Tuning a nanobody against CheW

The starting design is a 120-residue nanobody that rests all three of its CDR loops against the chemotaxis protein CheW from Angelakisella massiliensis. Every structure and every change in binding described here is computed, not measured.

Target sequence: MEEHYLVEAEEGALTVPSELEDAERKEKYLLFTSNQLLFGVQVKYTLEIINGYSFTTLPLVPSYIRGIINLRGQIIPIIDVRSMLGGEKTENDCIVTLNIEDNILGLLVDSVERIIELDPSTILPSPSKTLNGLVSGMCSLSDEQTMLLLDCAQLLRQP

Starting nanobody: QVQLVESGGGLVQAGGSLRLSCAASGSIFAIWVMGWYRQAPGKQREVVATSLSADYTKYADSVKGRFTISRDNDKNTVDLQMNNLKPEDTADYYCRAILEDEDGVLQEYWGQGTQVTVSS

Backbone model:
Amino acid sequence: MEEHYLVEAEEGALTVPSELEDAERKEKYLLFTSNQLLFGVQVKYTLEIINGYSFTTLPLVPSYIRGIINLRGQIIPIIDVRSMLGGEKTENDCIVTLNIEDNILGLLVDSVERIIELDPSTILPSPSKTLNGLVSGMCSLSDEQTMLLLDCAQLLRQP
Amino acid sequence: QVQLVESGGGLVQAGGSLRLSCAASGSIFAIWVMGWYRQAPGKQREVVATSLSADYTKYADSVKGRFTISRDNDKNTVDLQMNNLKPEDTADYYCRAILEDEDGVLQEYWGQGTQVTVSS
Repeated sequence: MEEHYLVEAEEGALTVPSELEDAERKEKYLLFTSNQLLFGVQVKYTLEIINGYSFTTLPLVPSYIRGIINLRGQIIPIIDVRSMLGGEKTENDCIVTLNIEDNILGLLVDSVERIIELDPSTILPSPSKTLNGLVSGMCSLSDEQTMLLLDCAQLLRQP
Repeated sequence: QVQLVESGGGLVQAGGSLRLSCAASGSIFAIWVMGWYRQAPGKQREVVATSLSADYTKYADSVKGRFTISRDNDKNTVDLQMNNLKPEDTADYYCRAILEDEDGVLQEYWGQGTQVTVSS
């Protein structure tokens, strides 16, 4: 029974360490814009931001698959975020690459904005489970913008 | 087709009150965010108040304590009660929504605006 190593001083000193532990509970999110909406993805899934790649289109794929690119010898599928959410195709070449459960893919977005830290408990659940909950939450940011959270795991579950 | 229509603007003396209303109509599956923005002559459009849910609202610092946003999900409306109006509140007021239509399309919508003029 050593899972609870308790000392009186440890119990009485938790206020300061708990504030530092709360800061460690904040997570980083990469913000990007698609179709004038502000989205966030957890930084732990992001690899890099790239542009200037030529897309190779694929036959017989869902319309939201923009195509593939060759990133340093690796073939990576590119998802057009506007198209996935029911909008018109994205007109630029800004790509956020992600590693999700050892699958590398890219999100084609309008622009990448910045990285923020926020407490995940401040993210409100989405009012809809459309696309298997791909847009899983929303959060009011300090600059009065609303962040829409993409659940990266659900990107792998899209038909 | 989804449309947002504002009403309730007008001319009011400083210290007075107005209530703006915005109604969303069309094939709406779910409303994610509704809110109010404003744009004064020669200035950029700015957020006034946002409703993310029935229990979660945010206000610009300049209107806190004077303005109250309220949302009616049964009527698909969002209202802005504006009290103790000041000349600097003079602007075009726009309703904004992020909503999902019946086809699952999630996008931003804006109304055409309603003018509020506060005389000194």

Residues are numbered sequentially along each chain, not by an antibody scheme. In CDR1, Trp32 lies against CheW's Ser126, Pro127, Ser128, Val135 and Met138. In CDR2, Leu52 and Tyr56 cover the target's Leu124 and Ser140. In CDR3, Ile98 meets CheW's Leu37, Glu100 hydrogen-bonds to its Ser128 and Thr130, and Leu106 pairs backbones with its Leu85.

Is G104Y together with L106V bad news for binding? Yes, predicted binding suffers. Tyr104 gains contact with CheW's Thr130, but the shorter Val106 gives up leucine's packing on Val135 and the backbone hydrogen bond to Leu85. Those losses are a plausible cause, though the two mutations cannot be separated.

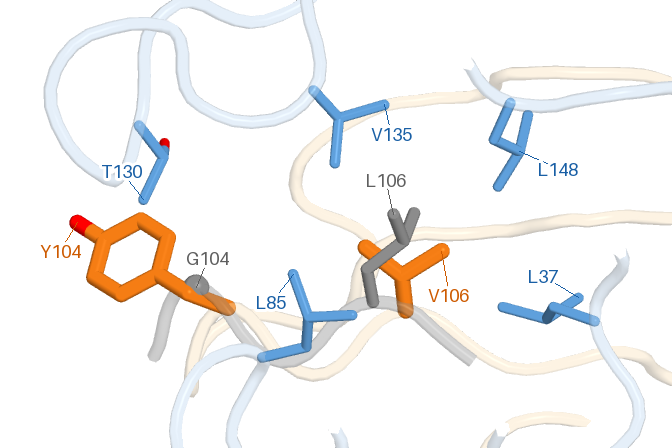
L106V and G104Y near CheW's Leu37, Leu85, Thr130 and Val135, with old side chains gray, new ones orange and target residues blue. Each close-up shows one of several predicted models, with close polar atoms joined by dashes; some don't hold up in repeat predictions, and the text doesn't count them.

Would V105Y strengthen or weaken the nanobody's hold on CheW? Neither, by the prediction. Valine touches CheW's Gly86, and tyrosine extends that contact to Leu85 with no evident benefit, so the starting design remains the running best.

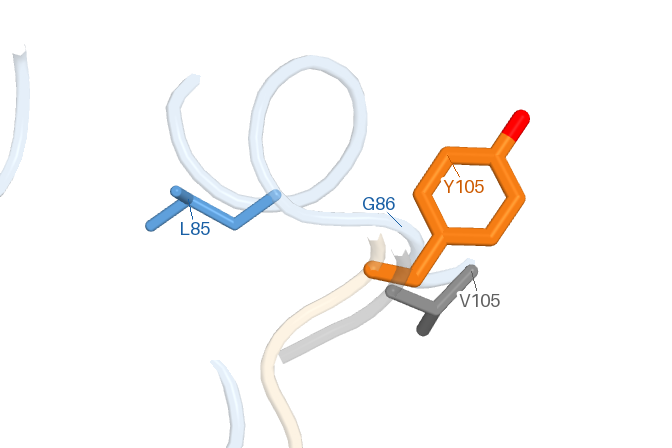
V105Y beside CheW's Leu85 and Gly86.

Good or bad for binding: L52S? Bad, as modelled. Leucine spans the target's Leu124 and the strand from Met138 to Ser140, while the small serine only grazes that surface, probably leaving too much of it uncovered.

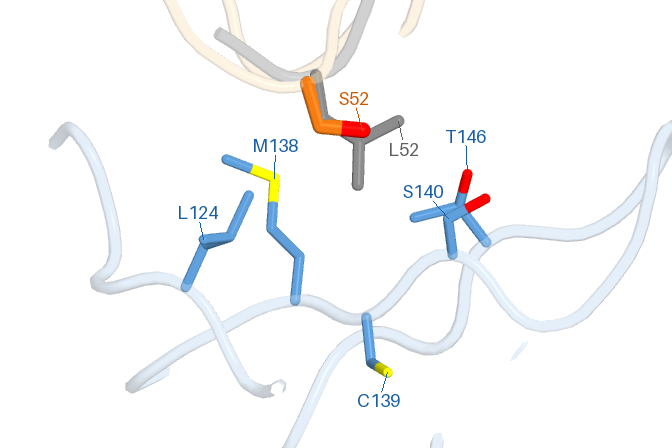
L52S with CheW's Leu124, Met138, Cys139 and Ser140.

How does the V105P variant bind compared with the running best? It is expected to bind about as well. Proline keeps valine's contact with CheW's Gly86, and this part of CDR3 seems to accept the stiffer backbone. Valine stays.

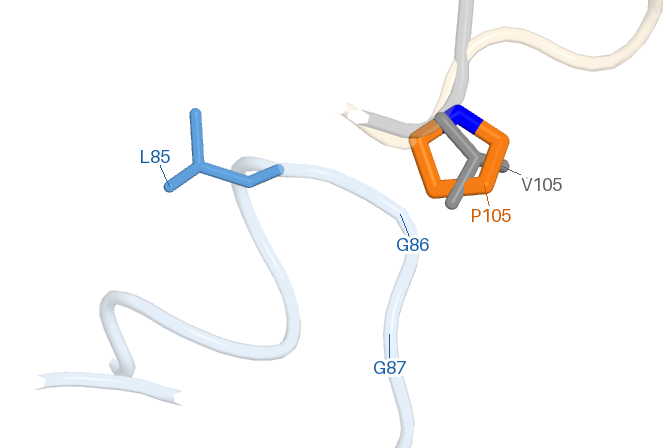
V105P next to CheW's Leu85, Gly86 and Gly87.

Is Q107G an upgrade? No, it is a large predicted downgrade. Gln107 only brushes the target's Asn35 and Leu37, yet the variant cannot be placed reliably on CheW. The contacts don't explain this, although glycine may make CDR3 too flexible.

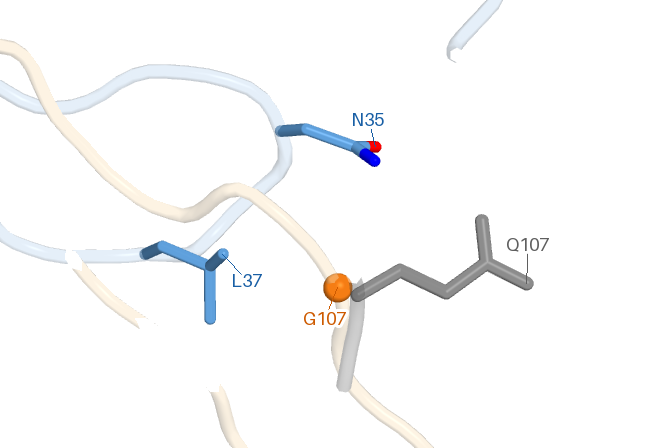
Q107G laid onto the earlier design's pose, near CheW's Asn35 and Leu37.

Does pairing V33S with I98N hurt? Yes, computed binding falls sharply, and the pose becomes uncertain. Val33 sits at the edge of CheW's Met138 and Thr146, and Ile98 rests on its Leu37. Polar replacements probably suit this largely greasy surface poorly, but either mutation could be responsible.

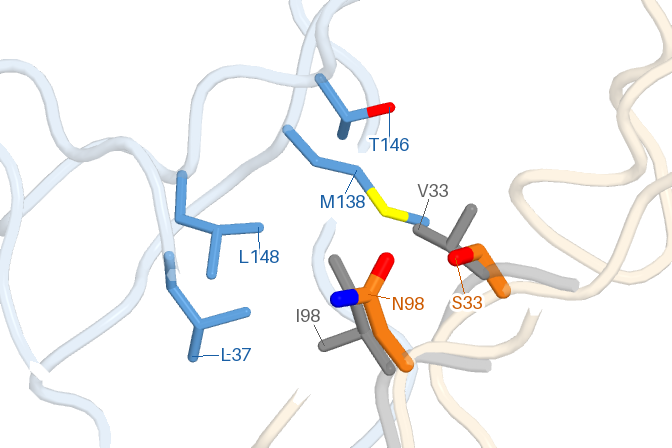
I98N and V33S with CheW's Leu37, Met138, Thr146 and Leu148.

Would F29S leave the nanobody worse at binding its target, or better? Better, in the model, and it joins the running best. Phe29 in CDR1 hardly reaches the target's Ser128 and Thr130, and serine makes no lasting contact, while the binder's Leu106 picks up CheW's Leu37. Shedding an underused ring may let the nanobody settle differently.

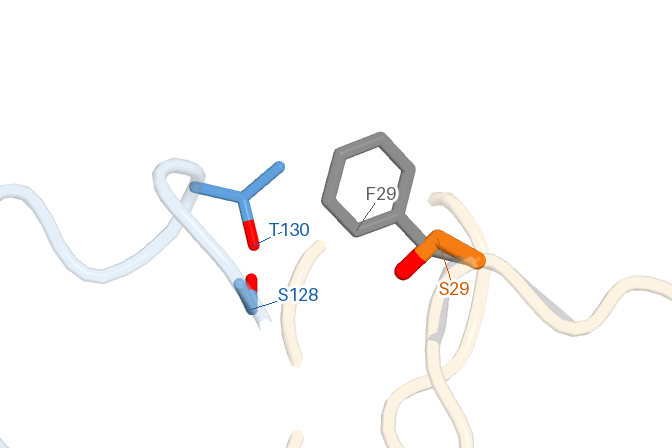
F29S near CheW's Ser128 and Thr130.

Is L52N good or bad? Neither: predicted binding holds level, and leucine stays. Of leucine's partners on CheW, asparagine keeps only Met138, but contacts appear elsewhere, including the binder's Ser53 on the target's Pro127. Such compensation may be why this polar residue is tolerated where serine is not.

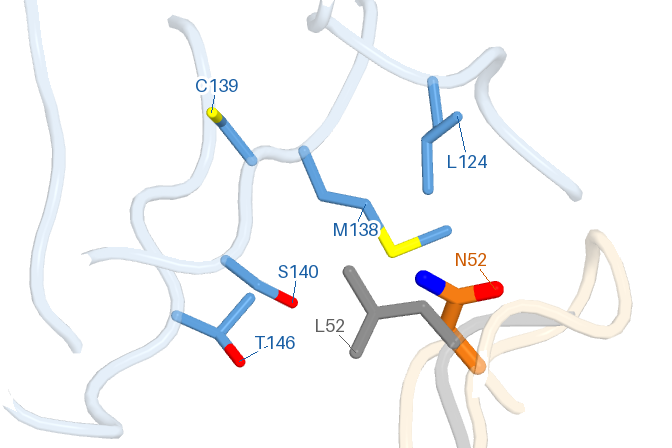
L52N with CheW's Leu124, Met138, Cys139 and Ser140.

How does D101T compare with the running best? It is predicted to bind more tightly, and it is kept. Neither residue holds a steady contact with CheW at this step, so the effect looks indirect. Elsewhere, the binder's Trp32 gains the target's Gly137, Lys58 hydrogen-bonds to the backbone of CheW's Leu141, and Leu106 regains its backbone bond to Leu85, which had lapsed.

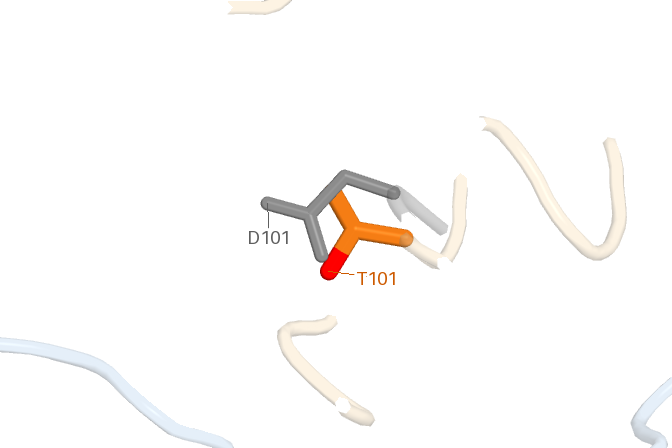
D101T, with no target residue close enough to draw.

Is W32F an upgrade? Yes, modelled binding improves, and the mutation carries forward. Phenylalanine lets go of CheW's Ser126 and Gly137 but retains Pro127, Ser128, Val135, Met138 and Leu148. The smaller ring may fit this mostly hydrophobic patch more comfortably, even though it touches less.

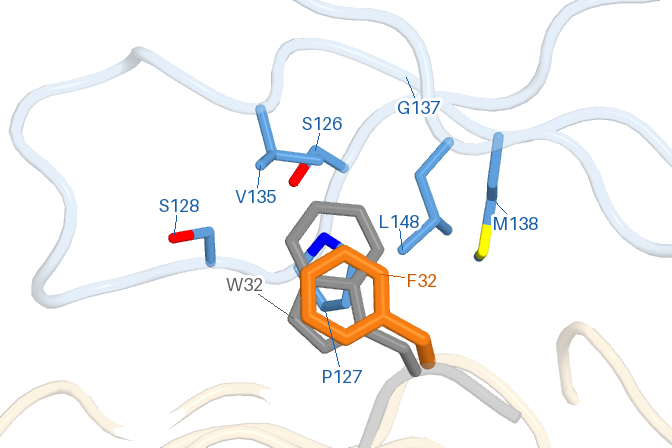
W32F among CheW's Pro127, Ser128, Val135, Met138 and Leu148.

Is A30Q bad news? Yes, predicted binding suffers badly. Both side chains touch the target's Pro127, but with glutamine the binder's Phe32 loses CheW's Leu148, and Tyr56 loses Ser140. The longer side chain may nudge the nanobody out of position.

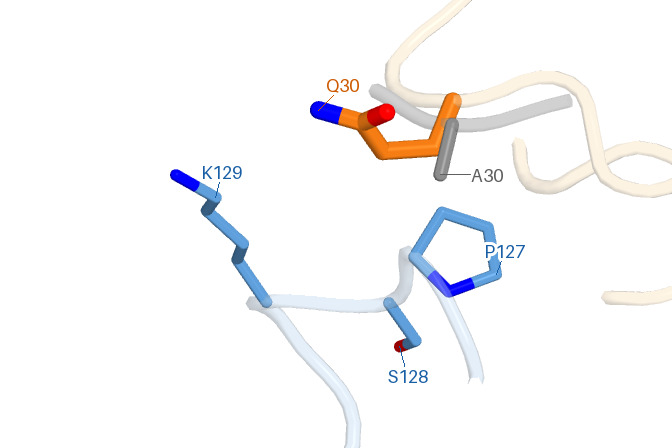
A30Q beside CheW's Pro127, Ser128 and Lys129.

Would Y56W tighten or loosen the grip on CheW? Neither, as computed, so tyrosine stays. Both rings cover CheW's Leu124 and Ser140. A new salt bridge from the binder's Lys58 to the target's Asp143 brings no clear net gain.

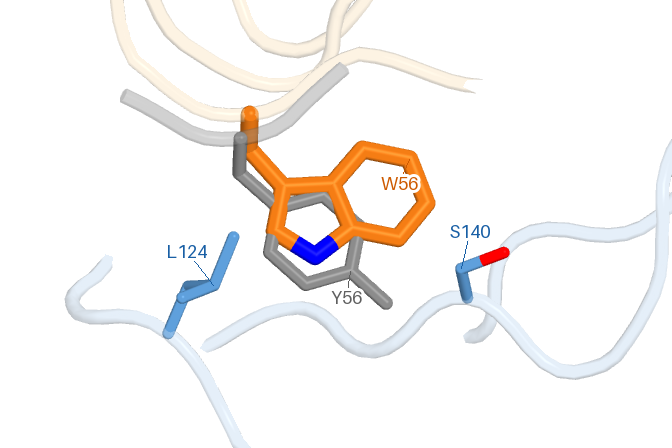
Y56W against CheW's Leu124 and Ser140.

Good or bad: V105R with E108I? Good for predicted binding, and both enter the running best. Arg105 touches CheW's Gly86 as valine did, while Ile108 settles on the target's Gln36 and Leu37, which glutamate only skimmed. The added hydrophobic contact is an appealing explanation, but the pair also makes the loop less negative, and neither mutation is tested alone.

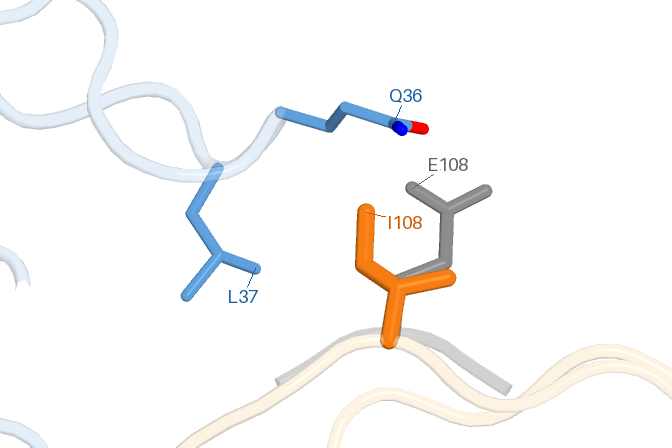
E108I with CheW's Gln36 and Leu37.

How does I108M bind next to the running best? About the same, the prediction says. Methionine meets the same Gln36 and Leu37 on CheW, suggesting that either hydrophobic shape will do. Isoleucine stays.

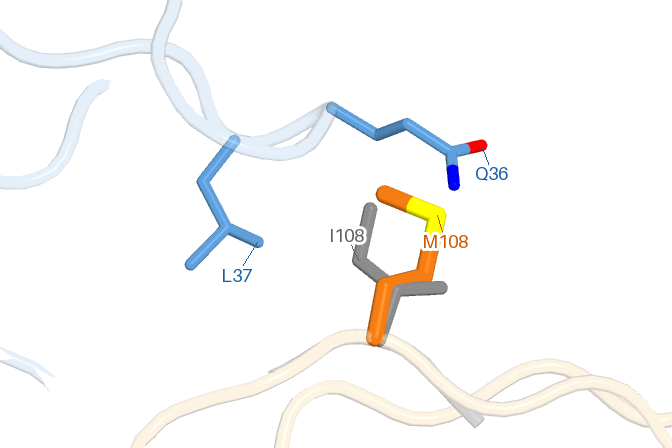
I108M with CheW's Gln36 and Leu37.

Is K58L plus G104N an upgrade? No, it is a modelled downgrade. Position 58 stays on the fringe of CheW's Ser140, Ser142 and Asp143. Asn104 presses on the target's Thr130, and the binder's Glu100 loses its packing on Ser128 and its hydrogen bonds to the backbone of Lys129 and Thr130. A side chain at 104 may crowd that loop, though both steps that add one include another mutation.

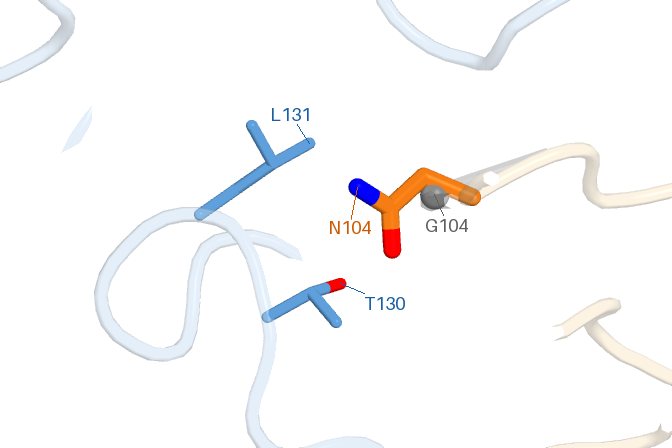
G104N near CheW's Thr130 and Leu131.

Is D103E bad news? No, the predicted effect is neutral. Neither acid makes a lasting contact with CheW, and the charge is unchanged. Aspartate stays.

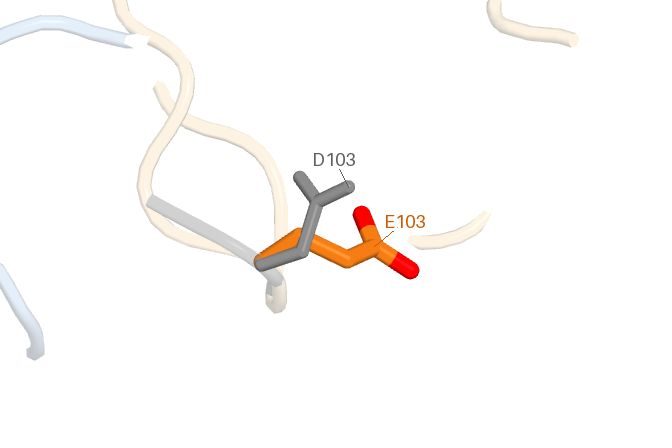
D103E, with no target residue near enough to show.

Would F32W, restoring tryptophan, give a better binder or a worse one? A worse one, as computed, in agreement with the earlier swap. The larger ring regains CheW's Ser126 but drops Ser128, while the binder's Val33 leaves the target's Thr146 and Glu100 loses part of its hold on Ser128 and Lys129. The extra bulk seems to come at its neighbours' expense.

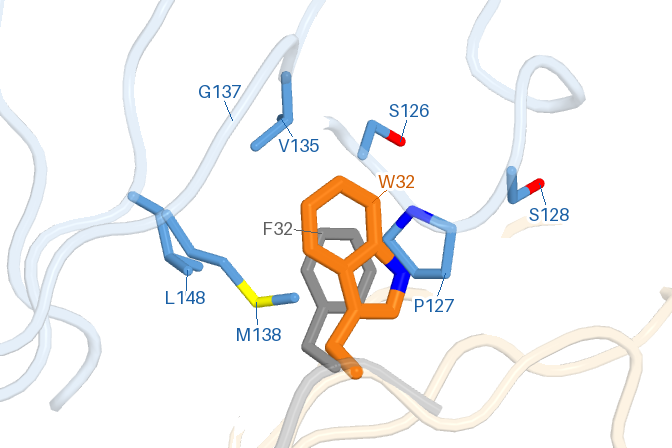
F32W among CheW's Ser126, Pro127, Ser128, Val135 and Met138.

Good or bad for binding: L106N? Very bad, by the prediction. Leucine nestles among CheW's Leu37, Leu85 and Leu131, whereas asparagine touches only Leu85 and loses the backbone hydrogen bond. The two are similar in size, so the likely problem is a polar amide in a cluster of leucines.

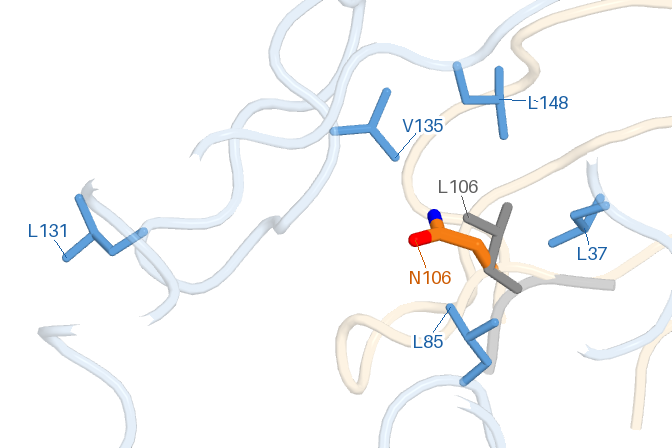
L106N with CheW's Leu37, Leu85 and Leu131.

The best design overall carries F29S, W32F, D101T, V105R and E108I. It is predicted to bind far better than the start, with a confidently modelled interface.

Final nanobody: QVQLVESGGGLVQAGGSLRLSCAASGSISAIFVMGWYRQAPGKQREVVATSLSADYTKYADSVKGRFTISRDNDKNTVDLQMNNLKPEDTADYYCRAILETEDGRLQIYWGQGTQVTVSS

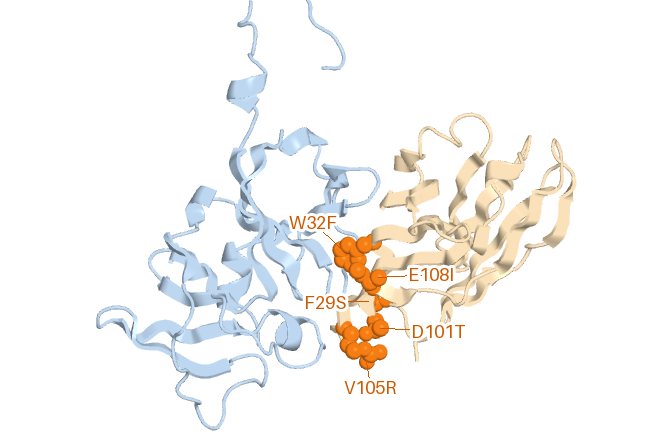
The whole final complex, with CheW pale blue, the nanobody pale orange and side chains that differ from the start as orange spheres.

So what does CheW want from a binder? The predictions favor well-fitted hydrophobic side chains: phenylalanine over tryptophan at 32, against the target's Pro127, Val135, Met138 and Leu148, and leucine at 106, among its Leu37, Leu85 and Leu131. Ile98 and either isoleucine or methionine at 108 also cover CheW's Leu37, while Leu52 and an aromatic ring at 56 cover its Leu124 and Ser140. The main polar contact is Glu100, hydrogen-bonded to the target's loop from Ser128 to Thr130.

At the margins, the predictions prefer serine at 29 and threonine at 101, and allow variety at 105. They argue against glutamine at 30, serine at 52, asparagine at 106 and glycine at 107. With less certainty, because those mutations came in pairs, they also favor keeping glycine at 104 and avoiding polar residues at 33 and 98.